Interviewer: The target is tRNA (cytidine(56)-2'-O)-methyltransferase from Methanocella arvoryzae.

Target sequence: MQDIVILRLGHRPERDARVTTHVGLTARALGAKGMLLTTDDKSVAESIQRVAAAWGGDFWVRAGVSYRSEIRQWKEKGGFVVHLTMYGINLPGCLEQIQEQFKGRGVMIIVGAEKVPGDIYGLADYNVAVGNQPHSEIAALALFMDKLQEGKSLMHEFKGGELKIIPSEHGKSVVKNR

Starting nanobody: QVQLQESGGGLVQPGSSLRLSCAASGFTFSKYPMHWVRQAPGKGPEWVSIIFDDGDLTNYATSVKGRFSISRDNPSKTLYLQMNSLRPEDSAVYYCARPPEEVSVGAPPLEYFAYRGQGTQVTVSS

Computed backbone of the complex, before any changes:
């Protein structure tokens, strides 16, 4: 499977910490490699890293990055860019094309907070709506990632964590990894 | 204040070429990516192309890829669009644009055009 990386734009530490943390946690749970955050907010990165330490995997977070530099580097490595926006082409109308690209190229998924640089619409290879309606960017990310991966997004294994969930019909079951 | 002035449009036949120019002033041109957008009568604006501030990265709308070429000359503060193999569906008013550094995600498309010129008309007709 090709790499999936999130680029979180427009994060404001005092306003968006909970949402941005959940963007990162959702991306991790659905098999993304890492998240780039343009705002230099170490607390969000640390919160996500604590989840990775407890539950496993190698998901990384890098804060304080330049979005132009990161997009340039991603494209130079042969990757492509998807921007999730309600003004974009509705996912059913572009999903096959994007899935075809993903067979040979890593994808950077741009998820904006309240405000984004206007240049993003031109920098993205695909501007994609998950429904052409206003709603949560977390929901857009989760649905897009699941459709992109054809339902396999829920099957990722997370190795090296301190804890492992044992699925239970009735209750909670957790074991420590040794 | 940001000022942009497009020129080079005209009436041409299908298959023809045109080169559009955009003179920029009122800002440090070499620090900003620049865009071309177009608007046909009765339609919403359509993004056409972007070029990065140093000219090394470009992107195009699918409808024009392979036919249009964006370029810039930073010393003369001029943006260009070379349009080859023109089709009737390319008929529109063409604008050069510099989108704002910050645009509200829920904002209407008008804010995307915040820094644009008066436009230059391109008409492709047999």

All structures and binding outcomes here are computed predictions, with no experimental test behind them.

How does the nanobody fare with P33A+I50N?

Designer: It probably scores below the starting design, which remains the baseline. The binder's P33, in CDR1, rests against target R68 and D119, while its I50, in CDR2, covers target G122 and L123. The candidate has no reliable pose, but polar asparagine may suit that leucine surface poorly.

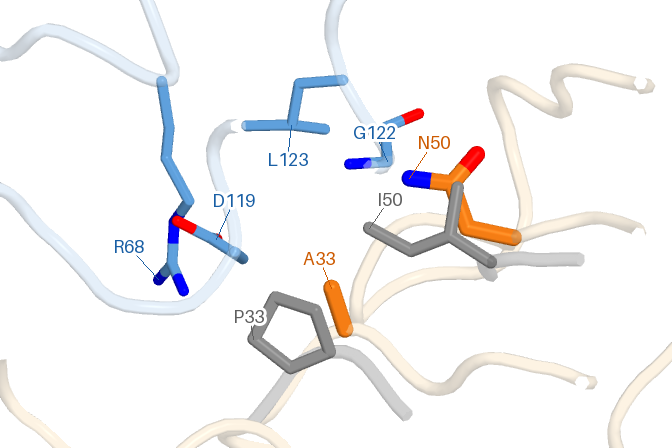
P33A+I50N near target R68, D119, G122 and L123, with old side chains gray, new ones orange and target residues blue. Only one of the repeated predictions is pictured each time, with dashes for its possible hydrogen bonds; a bond that most other predictions lack is treated as absent in the text.

Interviewer: What about P33L+Y112W+A114P?

Designer: This scores below the baseline. In the binder's CDR3, Y112 lies against target G118 and Y121, while A114 makes no lasting contact. The new placement is too uncertain to show which swap is responsible.

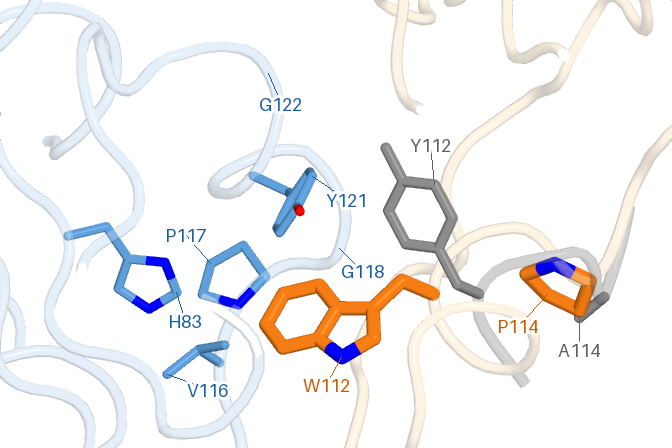
Y112W+A114P with target H83, G118 and Y121.

Interviewer: And P33H+P100S+E101W?

Designer: It also scores below. The binder's P100 forms a backbone hydrogen bond with target G118, and its neighbor E101 only grazes the target. Removing prolines and adding a bulky ring could reshape the loops, though no dependable pose confirms that.

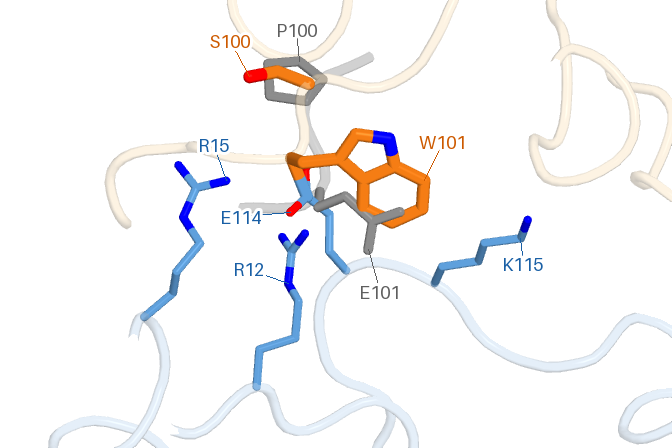
P100S+E101W near target R12, R15, E114 and K115, with the old binder laid onto the new pose.

Interviewer: How does E101D+S104P do?

Designer: The baseline scores above it. Both original CDR3 residues touch the target only lightly, and the candidate's position is unresolved, so contacts don't explain the drop.

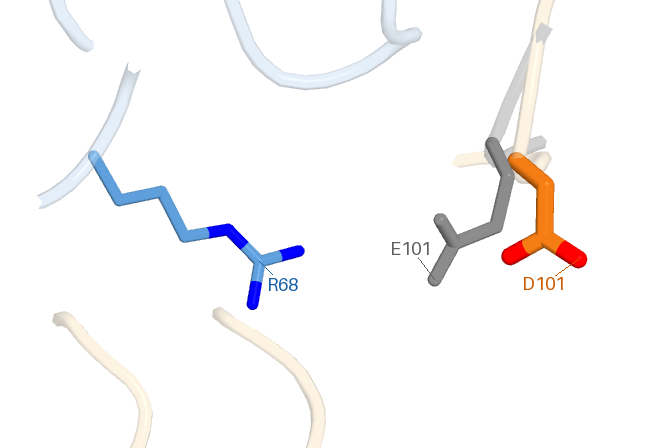
E101D beside target R68.

Interviewer: What happens with F52E+P99H?

Designer: That pair scores below the baseline. The binder's F52, in CDR2, leans on target R72 and L123, and its P99, in CDR3, meets target G118. Without a trustworthy pose, I can only infer that glutamate sacrifices hydrophobic packing or that histidine crowds the glycine.

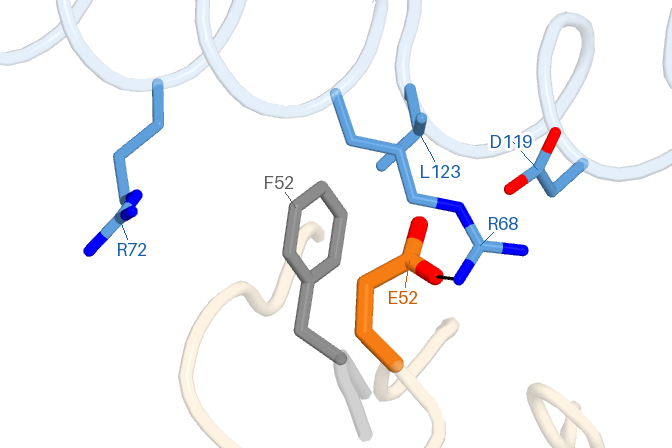
F52E among target R68, R72, D119 and L123.

Interviewer: And P33E+V103W?

Designer: It scores below, with no settled pose. Glutamate would bring negative charge near target D119. The binder's V103 bonds to target V116 backbone to backbone, a pairing that a large tryptophan might disturb.

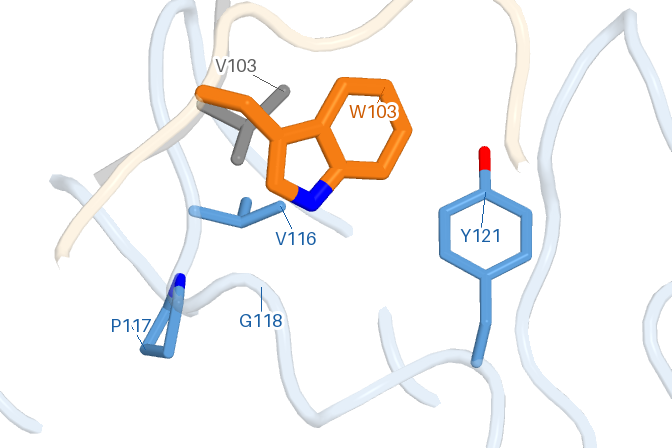
V103W with target V116, P117, G118 and Y121.

Interviewer: Where does E101W+E102D land?

Designer: Below the baseline, which is still the starting design. The binder's E102 lies along target K115, and the shorter aspartate may not reach as well. The new contacts are uncertain, however, and the tryptophan could equally be responsible.

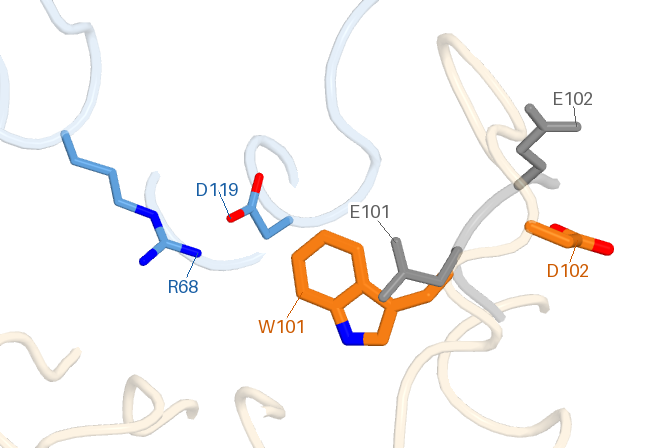
E101W+E102D near target R68 and D119, with the old binder superimposed on the new pose.

Interviewer: What about D56S+P99A+Y112W?

Designer: It scores far above and becomes the baseline. In CDR2, S56 replaces a salt bridge to target R72 with a hydrogen bond. The binder's A99 now touches target D119 as well as G118, and its W112 sets a broader ring against target G118 and Y121. A closer fit along this helix is plausible, since glycine leaves the backbone exposed for packing, but no swap earns the credit alone. Y112W also appears in an earlier losing combination.

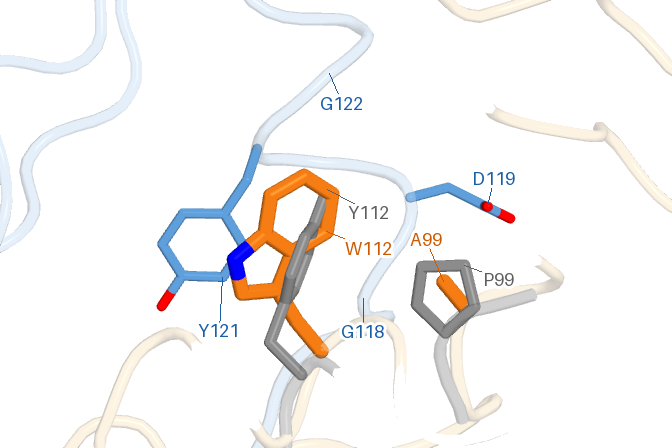
P99A+Y112W against target G118, D119, Y121 and G122.

Interviewer: From there, how does N59Y+A107W do?

Designer: This candidate scores far below the baseline and cannot be placed reliably. The binder's N59, in CDR2, hydrogen-bonds to the backbone of target G122 and A124, while its A107 backbone bonds to target Y87. Such bonds need precise spacing, which large aromatic rings may upset.

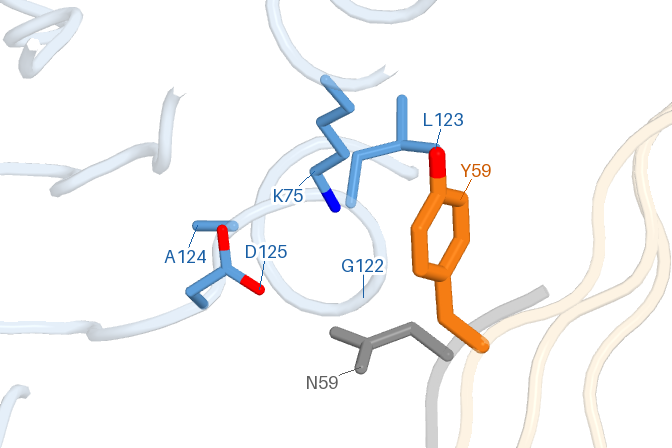
N59Y near target K75, G122, L123 and A124.

Interviewer: And P33A+S104P+V105S?

Designer: It scores about level, so the baseline stays. The binder's S105 keeps its backbone pairing with target E114 and adds hydrogen bonds to the backbone of target A113 and E114. Binder E102 gains a salt bridge to target K115, and binder W112 a hydrogen bond to target G118. But the smaller A33 only brushes target R68 and D119, and P104 remains peripheral. Gains and losses may cancel.

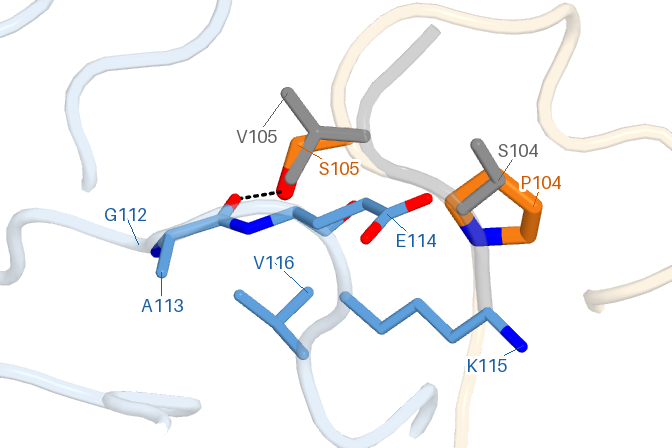
S104P+V105S beside target A113, E114 and K115.

Interviewer: What does S56Q+A99K give?

Designer: A candidate that scores below the baseline. The binder's Q56 loses the hydrogen bond to target R72. Its K99 still meets target G118 and D119, but a long, charged chain may be awkward where alanine fits. New salt bridges from binder D54 and E101 to target R72 and R68, respectively, apparently don't compensate.

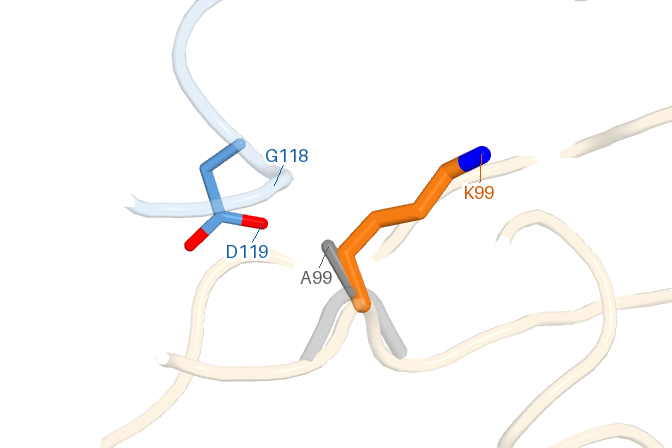
A99K next to target G118 and D119.

Interviewer: How about P33L+V105A?

Designer: This scores above the baseline, and both swaps carry forward. The binder's L33 keeps contact with target R68 and D119 and also reaches L123, plausibly extending the hydrophobic patch. Its A105 gives up side-chain packing but retains the backbone bond to target E114. Target R72 trades its hydrogen bond with binder S56 for a salt bridge with binder D54. P33L belongs to an earlier losing candidate too, so its company seems to matter.

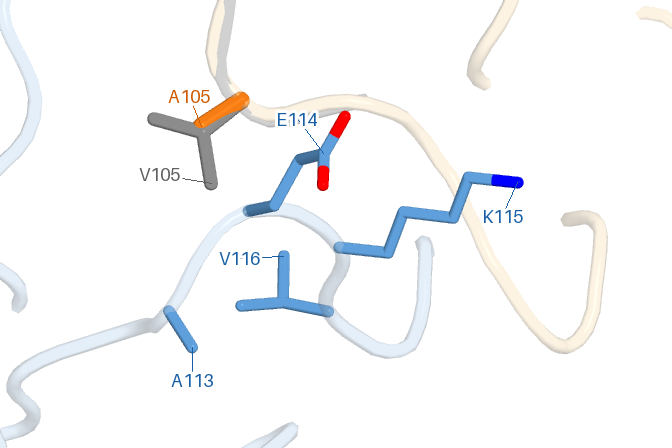
V105A with target A113, E114, K115 and V116.

Interviewer: And F52T+L57W, both in CDR2?

Designer: The pair scores below the baseline. The binder's T52 loses phenylalanine's packing against target R72 and L123. Its W57 touches target K75 and L123 but leaves R72. Despite some new contacts elsewhere, binder D53 and D54 lose salt bridges, and binder N59 loses its bond to target G122. That suggests CDR2 sits less well overall.

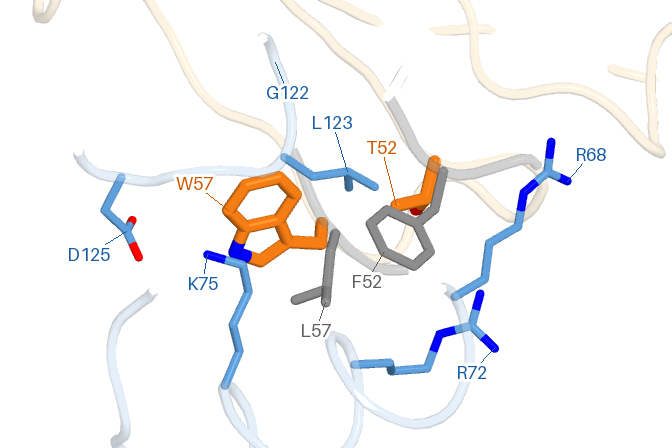
F52T+L57W among target R68, R72, K75 and L123.

Interviewer: What happens with P100G+A114P?

Designer: It scores slightly above and becomes the baseline. The binder's G100 preserves the backbone bond to target G118, its P114 has no stable target contact, and its A107 loses a hydrogen bond to target Y87. These contacts don't explain the small gain; altered CDR3 flexibility is one possibility.

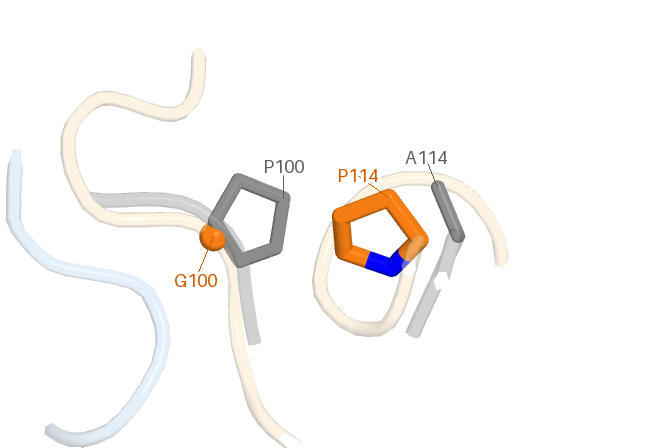
P100G+A114P, with no target residue close enough to draw.

Interviewer: How does A107F+W112Q compare?

Designer: It scores below the baseline. The binder's F107 merely skims target M86 and Y87. Its Q112 still touches target G118 and Y121 and hydrogen-bonds to the G118 backbone, but that may not replace a broad aromatic face. Salt bridges shift as well: binder E102 gains them with target R12 and K115, while binder D53 and D54 lose theirs with target R72.

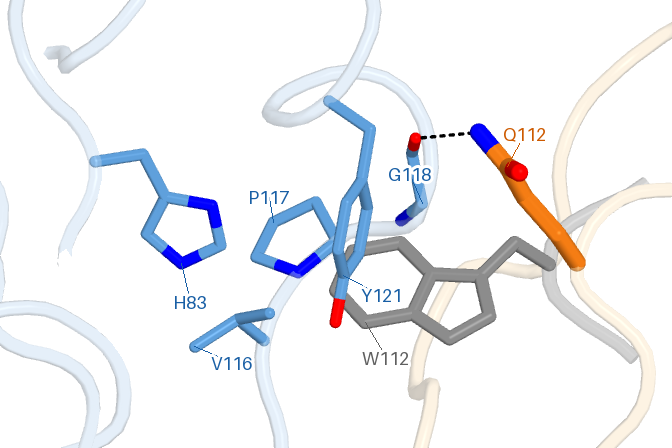
W112Q near target H83, G118 and Y121.

Interviewer: And I50S+D53G?

Designer: The baseline scores above it. The binder's S50 gains a hydrogen bond to the backbone of target G122 but gives up target L123, and its G53 cannot form the salt bridge to target R72. Binder K31 and L33 also lose interactions with target R68. The added bond seems a poor trade for packing and charge pairing.

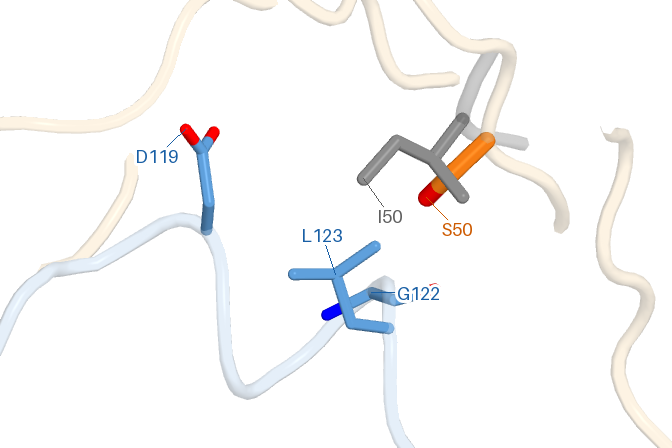
I50S beside target D119, G122 and L123.

Interviewer: Which design is best overall?

Designer: The one carrying P33L+D56S+P99A+P100G+V105A+Y112W+A114P. It scores far above the start, with a confidently predicted interface.

Final sequence: QVQLQESGGGLVQPGSSLRLSCAASGFTFSKYLMHWVRQAPGKGPEWVSIIFDDGSLTNYATSVKGRFSISRDNPSKTLYLQMNSLRPEDSAVYYCARAGEEVSAGAPPLEWFPYRGQGTQVTVSS

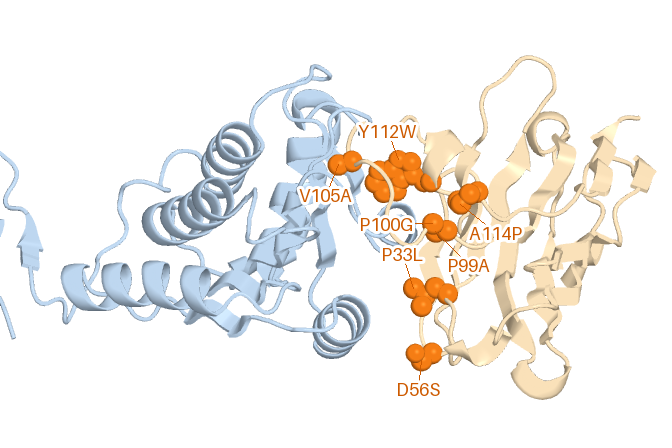
The whole final complex, with the target pale blue, the binder pale orange and side chains that differ from the start as orange spheres.

Interviewer: What does this target want from a binder?

Designer: The predictions favor hydrophobic cover over the target's helix from G118 to L123. The binder supplies it with aliphatic L33 and I50, aromatic W47, F52 and W112, and a small A99. Polar anchors border that patch: binder H35 bonds to target D119, and binder N59 to the backbone of target G122 and A124. The binder's acidic D53 and D54 pair with target R72, while its L57 rests against target R72 and K75.

CDR3 works largely through its backbone, with positions 100, 103, 105 and 106 bonding to target G118, V116, E114 and Y87, respectively. Compact side chains suffice there.

The predictions disfavor combinations that put polar residues at binder positions 50, 52 or 112, or bulky ones at 59, 99, 101, 103 or 107. Because every candidate combines swaps, these preferences for individual positions remain inferences.